# Swapping side chains in an antibody against chorismate mutase

An arginine on one helix of the target, a chorismate mutase from Rhodobacterales, met both chains of the starting antibody Fv. It formed a salt bridge with the heavy chain (HC) and a hydrogen bond with the backbone of the light chain (LC). All structures and binding effects described here were computed, and none was tested by experiment.

Target: MTRPGRDETGLHPVPPGEARSLDDIRAGIDGIDRRIIELLALRLAYVHRAADFKSDLGSVPAPERVRAMLDDRAEWAGFVGLSPDFIAPLFAQISEWFIRQQIAHWPDRNPVASESKPDPTPAPGADNRRDAP

Starting design: VH: EVQLVESGGGLVQPGGSLRLSCAASGFTFSRHSMNWVRQAPGKGLEWVSWINAETGTTYYADSVKGRFTISRDNAKNSLSLQMNSLRDEDTAVYYCARPPSYSDDYPMDVWGQGTTVTVSS VL: DIQMTQSPSSVSASVGDRVTITCRASQGIILFLAWYQQKPGKAPKFLIYAASLLYSGVPSRFSGSGSGTDFTLTISSLQPEDFATYYCLQAFKHPLTFGGGTKVEIK

Structure prediction before any mutation:
Amino acid sequence: MTRPGRDETGLHPVPPGEARSLDDIRAGIDGIDRRIIELLALRLAYVHRAADFKSDLGSVPAPERVRAMLDDRAEWAGFVGLSPDFIAPLFAQISEWFIRQQIAHWPDRNPVASESKPDPTPAPGADNRRDAP
Amino acid sequence: EVQLVESGGGLVQPGGSLRLSCAASGFTFSRHSMNWVRQAPGKGLEWVSWINAETGTTYYADSVKGRFTISRDNAKNSLSLQMNSLRDEDTAVYYCARPPSYSDDYPMDVWGQGTTVTVSS
Amino acid sequence: DIQMTQSPSSVSASVGDRVTITCRASQGIILFLAWYQQKPGKAPKFLIYAASLLYSGVPSRFSGSGSGTDFTLTISSLQPEDFATYYCLQAFKHPLTFGGGTKVEIK
């Protein structure tokens, strides 16, 4: 019994180069968008958990971490052929929303016992201040 | 108690020099980047200079670049600003200020009371 | 450099009034904006960080909002001790830059 290849029989999107219609392309895009949303929901769980490792609400915004992250994300965009001029602003928006979610979550955090101060994580490079994730 | 105390202000003629000092106490000075901020009479706040806690990297406002030198002595818990080739527009109250320990660029949360520099012919 | 444009330059208000001060950045600074209060002859006092978080000991009548390029400081019910000049500061990128200030005068 021969199985259909990578066609319309499953929830599996066809590759872009093998699409036969606009409907195939739209199904592929819808599948990708669902994955993006699911990954953002997982990111929120990590962001909530990060509050448990911070001793002070002032450390939640973490501007040095955000600047480093935006630089890294722009570099990652270049590696896969996406414009850094699109990706950097996108991740600035993501960062802001998730920072606000961590702030809103702060009263409900479960603080982890930690050192008497939020010590800098041993940094490989010369950054300003290091906030734990 | 965290404190910053500026000194070394005074009256100087245009073209002259002054050295400002800032004595820090009540915190681990070597872990904090430091700033100088100034305010001309009746004017707003102007950031002047910054020095990194770890690397000693410096940055200057364009209005003072080449004339002012920021430095720190972590063993003495002191910050300095050497001001050369002073001009009338350098007349101001000079504040030293630090960001919180979790950020070098985060807003300055502790300020000194300021020292006054007057440049007048 | 990121330019910070603050308005109004001054405001006259009565005790109990709601006062709103705005600050606009020449480029996006996400939420990394601070507000300071300065009384004559004194060093600035830190009020708000990250656009909306009150620094310890700041009365709850102060609030901040905004993101990106447009930010607002609000005093919900002005008190006599709130006579001061207020400055915004962008804390996203060096060089740090202040707004021009807003003088709040009590009638």
């Amino acid at each position: 019994m021969t199985r259909p290849g990578r066609d319309e029989t499953g929830l599996h999107p066809v590759p872009p180069g093998e699409a036969r219609s606009l409907d195939d392309i739209r199904a592929g895009i819808d599948g990708i968008d669902r994955r993006i949303i699911e990954l953002l929901a997982l990111r929120l769980a990590y962001v909530h958990r990060a509050a448990d490792f911070k001793s002070d609400l002032g450390s939640v915004p973490a501007p040095e971490r955000v600047r480093a992250m935006l630089d890294d994300r722009a570099e990652w965009a270049g590696f896969v052929g996406l414009s850094p001029d699109f990706i950097a602003p996108l991740f600035a928006q993501i960062s802001e929303w998730f920072i606000r979610q961590q702030i809103a979550h702060w009263p409900d955090r479960n603080p982890v016992a930690s050192e008497s101060k939020p010590d800098p994580t041993p940094a490989p490079g010369a950054d300003n201040r290091r906030d734990a994730p | 108690e965290v404190q910053l105390v500026e000194s070394g202000g005074g009256l100087v003629q245009p073209g002259g020099s002054l050295r400002l000092s800032c004595a820090a106490s009540g915190f681990t000075f070597s872990r904090h980047s430091m700033n100088w901020v100034r305010q001309a009479p009746g004017k707003g706040l102007e950031w002047v200079s910054w020095i990194n806690a770890e690397t000693g990297t410096t940055y200057y406002a364009d209005s003072v670049k080449g004339r002012f030198t920021i430095s720190r002595d972590n063993a003495k818990n002191s910050l300095s600003l050497q001001m050369n080739s002073l001009r009338d527009e350098d007349t101001a109250v000079y504040y030293c200020a630090r960001p919180p320990s979790y950020s070098d660029d985060y807003p300055m949360d502790v300020w000194g009371q300021g020292t006054t520099v007057t440049v007048s012919s | 450099d990121i330019q910070m444009t603050q308005s109004p330059s001054s405001v006259s208000a009565s005790v109990g009034d709601r006062v709103t001060i705005t600050c606009r950045a020449s480029q996006g600074i996400i939420l990394f904006l601070a507000w300071y209060q300065q009384k004559p002859g004194k060093a600035p006092k830190f009020l708000i960080y990250a656009a909306s978080l009150l620094y310890s000991g700041v009365p709850s009548r102060f609030s901040g909002s905004g993101s990106g390029t447009d930010f607002t400081l609000t005093i919900s019910s002005l008190q006599p001790e709130d006579f001061a000049t207020y400055y915004c500061l962008q804390a996203f990128k060096h060089p740090l830059t202040f707004g021009g200030g807003t003088k709040v005068e009590i009638k």

Binder residues carry the prefix HC or LC, and unprefixed residues belong to the target. Numbering runs sequentially along each chain. Each variant was built on the template, meaning the best design up to that point.

## HC Y102K, LC F32Y and LC F92W

With HC Y102K, LC F32Y and LC F92W in place, the target was predicted to be engaged better than by the starting design. LC Tyr32 kept the packing against Pro61 and Pro63, gave up Ala62 and Val66, and added a hydrogen bond to the Pro61 backbone, something a phenylalanine side chain cannot offer. The larger ring of LC Trp92 reached Val66 and Leu70 while retaining Arg67.

HC Lys102 lost the tyrosine's contacts with Gly58 and Ser59, and the shifted pose brought HC Val2 against Pro122. The LC swaps seemed the likelier source of the gain, and all three entered the template.

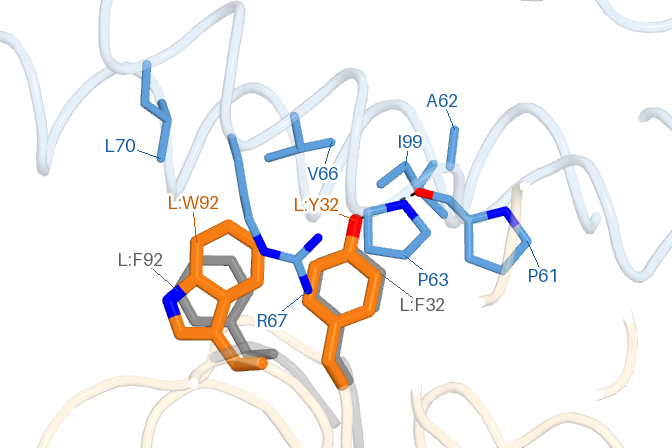
LC F32Y and LC F92W, with old side chains in gray, new ones in orange, and target residues including Pro61, Val66, Arg67 and Leu70 in blue. Throughout, dashed lines are the polar contacts of just the one model drawn; the discussion ignores those that don't recur across predictions.

## HC K102N and LC W92S

HC K102N with LC W92S was expected to weaken the complex. Neither residue at HC position 102 made steady contact. LC Ser92 kept the backbone hydrogen bond to Arg67 but lost the packing against Val66, Arg67 and Leu70, suggesting that this patch rewarded a broad nonpolar surface. HC Val2 also left Pro122. The template stayed.

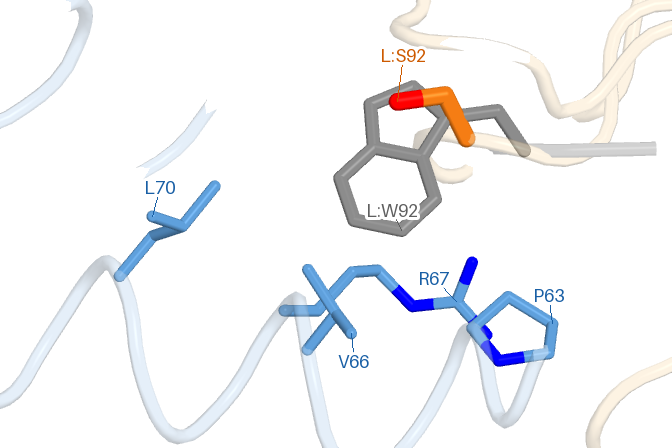
LC W92S beside Pro63, Val66, Arg67 and Leu70.

## HC H32K and HC P100F

Carrying HC H32K and HC P100F, the binder formed a stronger modelled interaction than the template did. HC position 32 had no steady partner before or after, and HC Phe100 only grazed Gly58, where proline had made no lasting contact. The pose moved, separating HC Val2 from Pro122. These contacts did not explain the gain, but both swaps were kept.

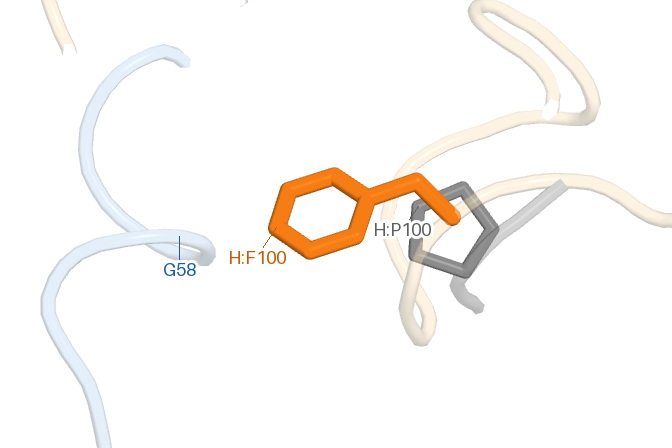
HC P100F near Gly58.

## HC S101G and LC A91G

With HC S101G and LC A91G in place, predicted engagement was worse than the template's. HC Gly101 lost a faint contact with Gly58, while LC Gly91 preserved the backbone hydrogen bond to Arg67. The pose shifted, but the contacts offered no clear cause. The pair was dropped.

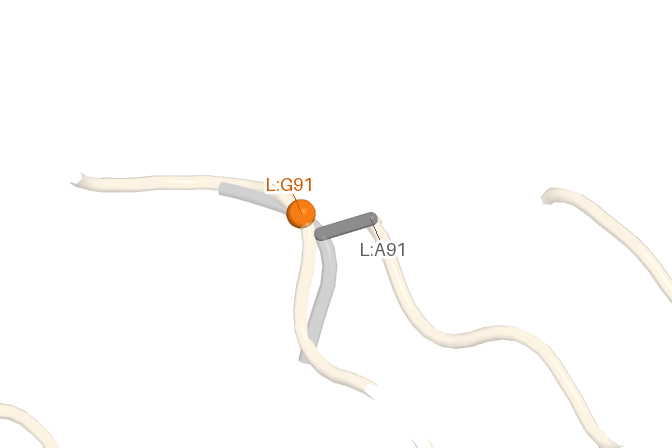
LC A91G, with no target residue close enough to draw.

## HC S101G, HC S103E and LC L53N

Together, HC S101G, HC S103E and LC L53N were expected to strengthen the complex. HC Gly101 brushed Asp56, Gly58 and Ser59, HC Glu103 lost a marginal contact with Pro63, and LC Asn53 held Ile103 but released Leu57.

The benefit may have come from repositioning. LC Ser52 gained a hydrogen bond to Arg100, LC Lys93 settled against Arg67, and LC Tyr49 moved its packing from Gly58 to Leu57, although LC Ala50 left Pro61. This variant became the template. HC S101G had now appeared in both a loss and a gain, a reminder that grouped swaps cannot be judged singly.

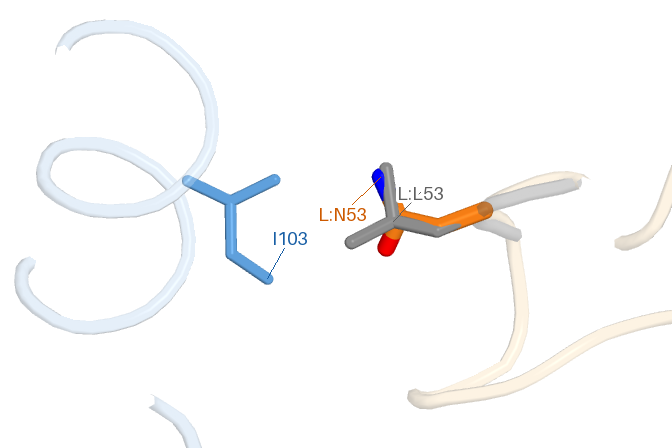
LC L53N beside Ile103.

## HC K32Y and HC D105N

Carrying HC K32Y and HC D105N, the binder was predicted to interact more strongly than the template. HC Tyr32 rested against Asp119, whereas the lysine had lacked a partner. HC Asp105 had only skimmed Pro63, but HC Asn105 packed against Gly58 and Pro61 and hydrogen-bonded to the Gly58 backbone. An amide can donate a hydrogen bond to a backbone carbonyl and a carboxylate cannot, which plausibly suited this loop.

In the adjusted pose, HC Lys102 gained a salt bridge and a backbone hydrogen bond with Asp56, and the HC Glu103 backbone bonded to Ser59. Both swaps were carried forward.

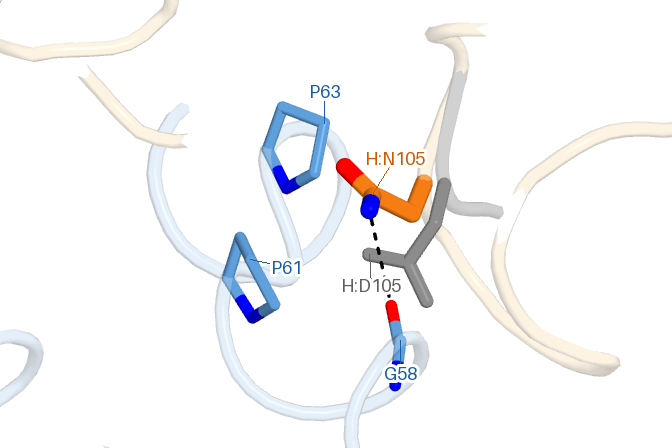
HC D105N with Gly58, Pro61 and Pro63.

## HC T28S and HC K102N

With HC T28S and HC K102N in place, modelled engagement was about as good as the template's. HC Ser28 lost the threonine's hydrogen bonds to Asp119. HC Asn102 kept its backbone bond to Asp56 and exchanged the salt bridge for a hydrogen bond to Ser55, which may have compensated. The template was retained.

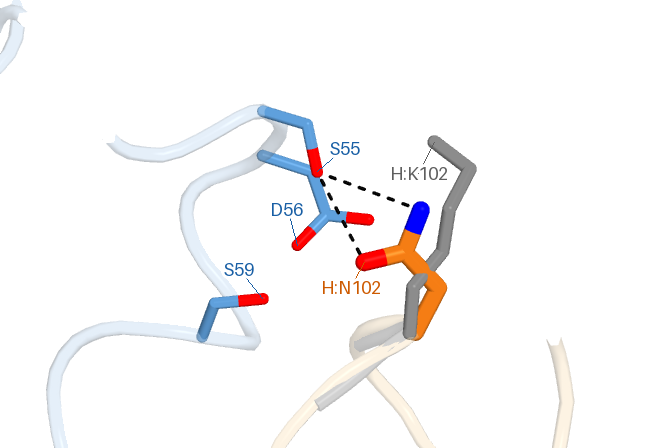
HC K102N with Ser55, Asp56 and Ser59.

## HC E54G and HC E103D

HC E54G with HC E103D was expected to leave the complex essentially unchanged. HC position 54 made no steady contact in either form. HC position 103 bonded to Ser59 through its backbone, so a shorter acidic side chain apparently cost little. Neither swap was adopted.

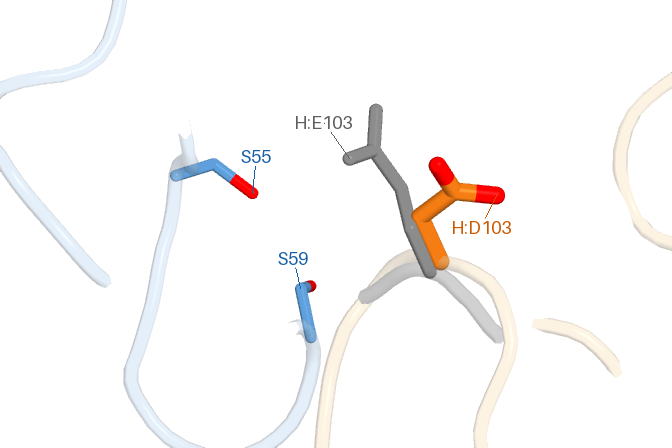
HC E103D near Ser55 and Ser59.

## HC F100I, HC Y106D and HC D109M

Carrying HC F100I, HC Y106D and HC D109M, the binder formed a far weaker predicted interaction than the template. HC Tyr106 had packed against Pro63 and Glu64 and hydrogen-bonded to Glu64 and Arg67. Aspartate there scarcely reached Pro63, and its charge was probably unwelcome near Glu64. HC Ile100 kept Gly58 but lost Leu57, and HC Met109 lost faint contacts with Thr121 and Pro122.

The bonds to Asp56 and Ser59 also disappeared as HC Glu103 moved toward Ala62, Pro63 and Glu64. The variant was discarded.

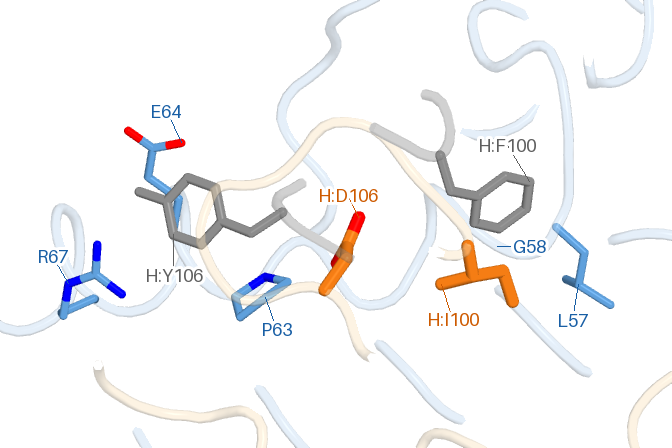
HC Y106D and HC F100I with Leu57, Gly58, Pro63, Glu64 and Arg67.

## HC T28K, LC Y55R and LC K93E

With HC T28K, LC Y55R and LC K93E in place, the target was predicted to be engaged worse than by the template. HC Lys28 lost the hydrogen bonds to Asp119, and LC Arg55 lost light contact with Thr121 and Pro122. LC Glu93 only grazed Arg67, where lysine had packed, so opposite charges did not guarantee a salt bridge. HC Lys102 gained a bond to Ser55, but HC Asn105 slipped off Pro61. The template stood.

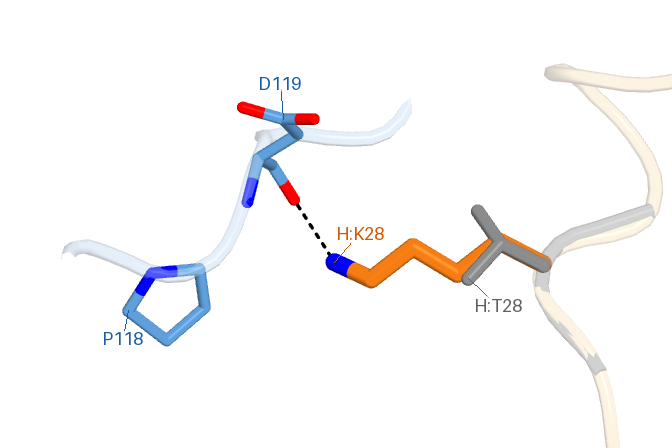
HC T28K near Pro118 and Asp119.

## HC E103L and LC Y32Q

HC E103L with LC Y32Q was expected to weaken the complex. LC Gln32 reproduced the tyrosine's contacts with Pro61 and Pro63, though perhaps less snugly, since aromatic rings stack well on prolines. HC Leu103 lost the backbone bond to Ser59 and merely brushed Glu64, while the salt bridge between HC Lys102 and Asp56 broke. Either swap could have been responsible, and neither was kept.

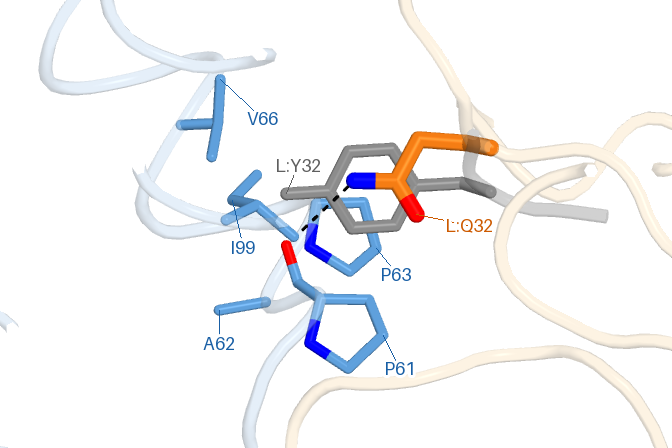
LC Y32Q with Pro61, Ala62, Pro63, Val66 and Ile99.

## HC W50L, HC D104Y and LC I30V

Carrying HC W50L, HC D104Y and LC I30V, the binder formed a much weaker modelled interaction than the template. Despite the like charge of Glu64, HC Asp104 had hydrogen-bonded to the backbones of Ala62, Glu64 and Arg65. It probably capped the start of the helix, where free backbone amides welcome a small acidic group. Tyrosine retained only packing against Glu64.

HC Leu50 lost a faint contact with Glu64, LC Val30 lost Ala92, and the HC bonds to Gly58 and Ser59 vanished. The template was unchanged.

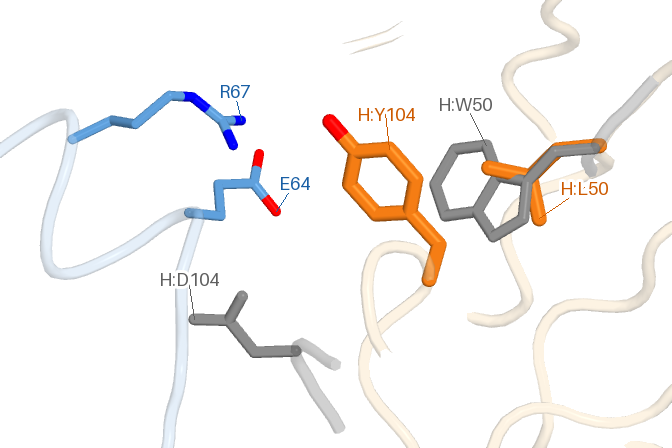
HC D104Y and HC W50L with Glu64 and Arg67.

## HC Y32M, HC V110Y and LC I30Y

With HC Y32M, HC V110Y and LC I30Y in place, computed engagement fell below the template's. HC Met32 lost Asp119, and HC Tyr110 lost Pro122. LC Tyr30 kept Ala92 but traded Glu96 for Leu70, possibly displacing LC Trp92, which lost that contact. New HC contacts formed at Asp56 and Ser59, but the Asp56 salt bridge and the bond from LC Gly66 to Arg100 were gone. The swaps were set aside.

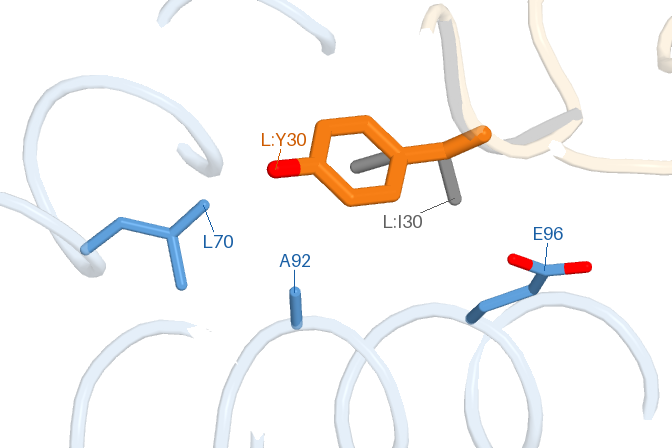
LC I30Y with Leu70, Ala92 and Glu96.

## HC G101D, HC Y106F and LC Y32R

HC G101D, HC Y106F and LC Y32R were expected to weaken the complex greatly. No reliable pose emerged, so the new contacts were unknown. In the template, HC Gly101 lay close to Asp56, HC Tyr106 hydrogen-bonded to Glu64 and Arg67, and LC Tyr32 covered Pro61 and Pro63. Charge repulsion, a missing hydroxyl or a lost ring might each have contributed. The template remained.

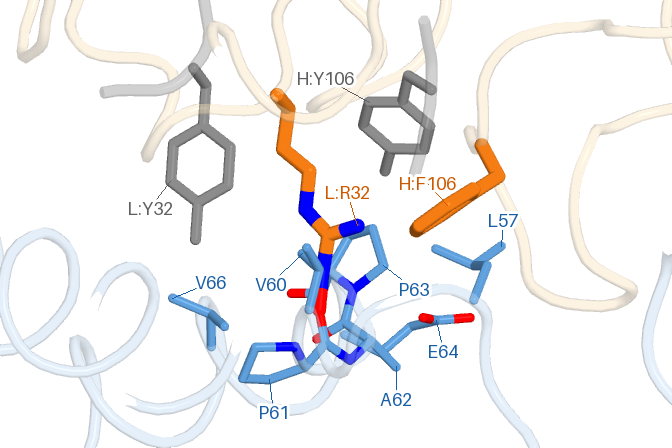
LC Y32R and HC Y106F with target residues including Pro61, Pro63 and Glu64.

## HC E103Q, HC D104K and HC N105F

Carrying HC E103Q, HC D104K and HC N105F, the binder was predicted to interact more weakly than the template. HC Gln103 lost its bond to Ser59, HC Lys104 left the helix start to lie against Ser59, and HC Phe105 kept Pro61 but lost Gly58. The backbone bond from HC Lys102 to Asp56 also went. Packing apparently could not replace this hydrogen-bond network, and the variant was not adopted.

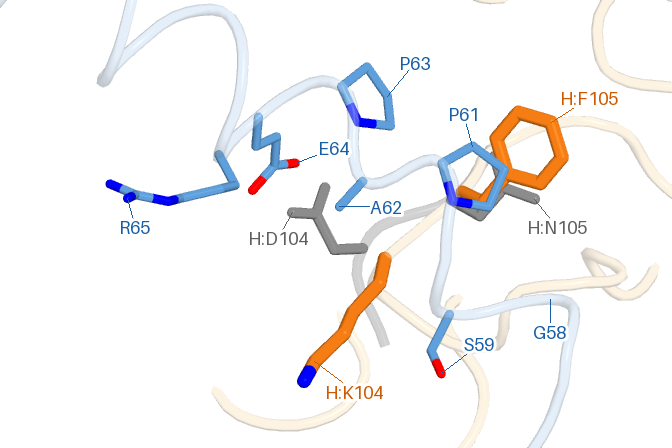
HC D104K and HC N105F with target residues including Gly58, Ser59, Pro61 and Glu64.

## The final design

The best design was the template established by HC K32Y and HC D105N, and it was predicted to bind far better than the start. Relative to the starting sequence, it carried H32Y, P100F, S101G, Y102K, S103E and D105N in the HC, and F32Y, L53N and F92W in the LC.

Final design: VH: EVQLVESGGGLVQPGGSLRLSCAASGFTFSRYSMNWVRQAPGKGLEWVSWINAETGTTYYADSVKGRFTISRDNAKNSLSLQMNSLRDEDTAVYYCARPFGKEDNYPMDVWGQGTTVTVSS VL: DIQMTQSPSSVSASVGDRVTITCRASQGIILYLAWYQQKPGKAPKFLIYAASNLYSGVPSRFSGSGSGTDFTLTISSLQPEDFATYYCLQAWKHPLTFGGGTKVEIK

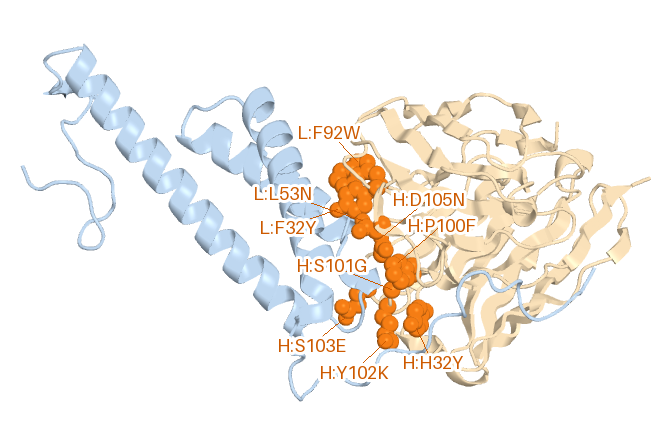
The whole final complex, with the target pale blue, the binder pale orange, and side chains that differ from the start as orange spheres.

## What this target wants from a binder

The predictions favored hydrogen bonds along the target stretch from Asp56 to Arg65, with short polar side chains meeting its backbone: aspartate at HC 104 and asparagine at HC 105. Around them they favored aromatics, namely tyrosines at HC 106 and LC 32 against the prolines, tryptophan at LC 92 across Val66, Arg67 and Leu70, and phenylalanine at HC 100 beside Leu57. At the edges, LC Ile30 and LC Leu31 supplied aliphatic packing around Glu96, while HC Thr28 and HC Tyr32 held Asp119.

HC positions 54, 102 and 103 tolerated some change. The predictions disfavored variants that put bulky residues at HC 104, shrank LC 92, or replaced HC Tyr106, LC Tyr32 or LC Ile30. Because the swaps always came in groups, each single-position preference remains an inference.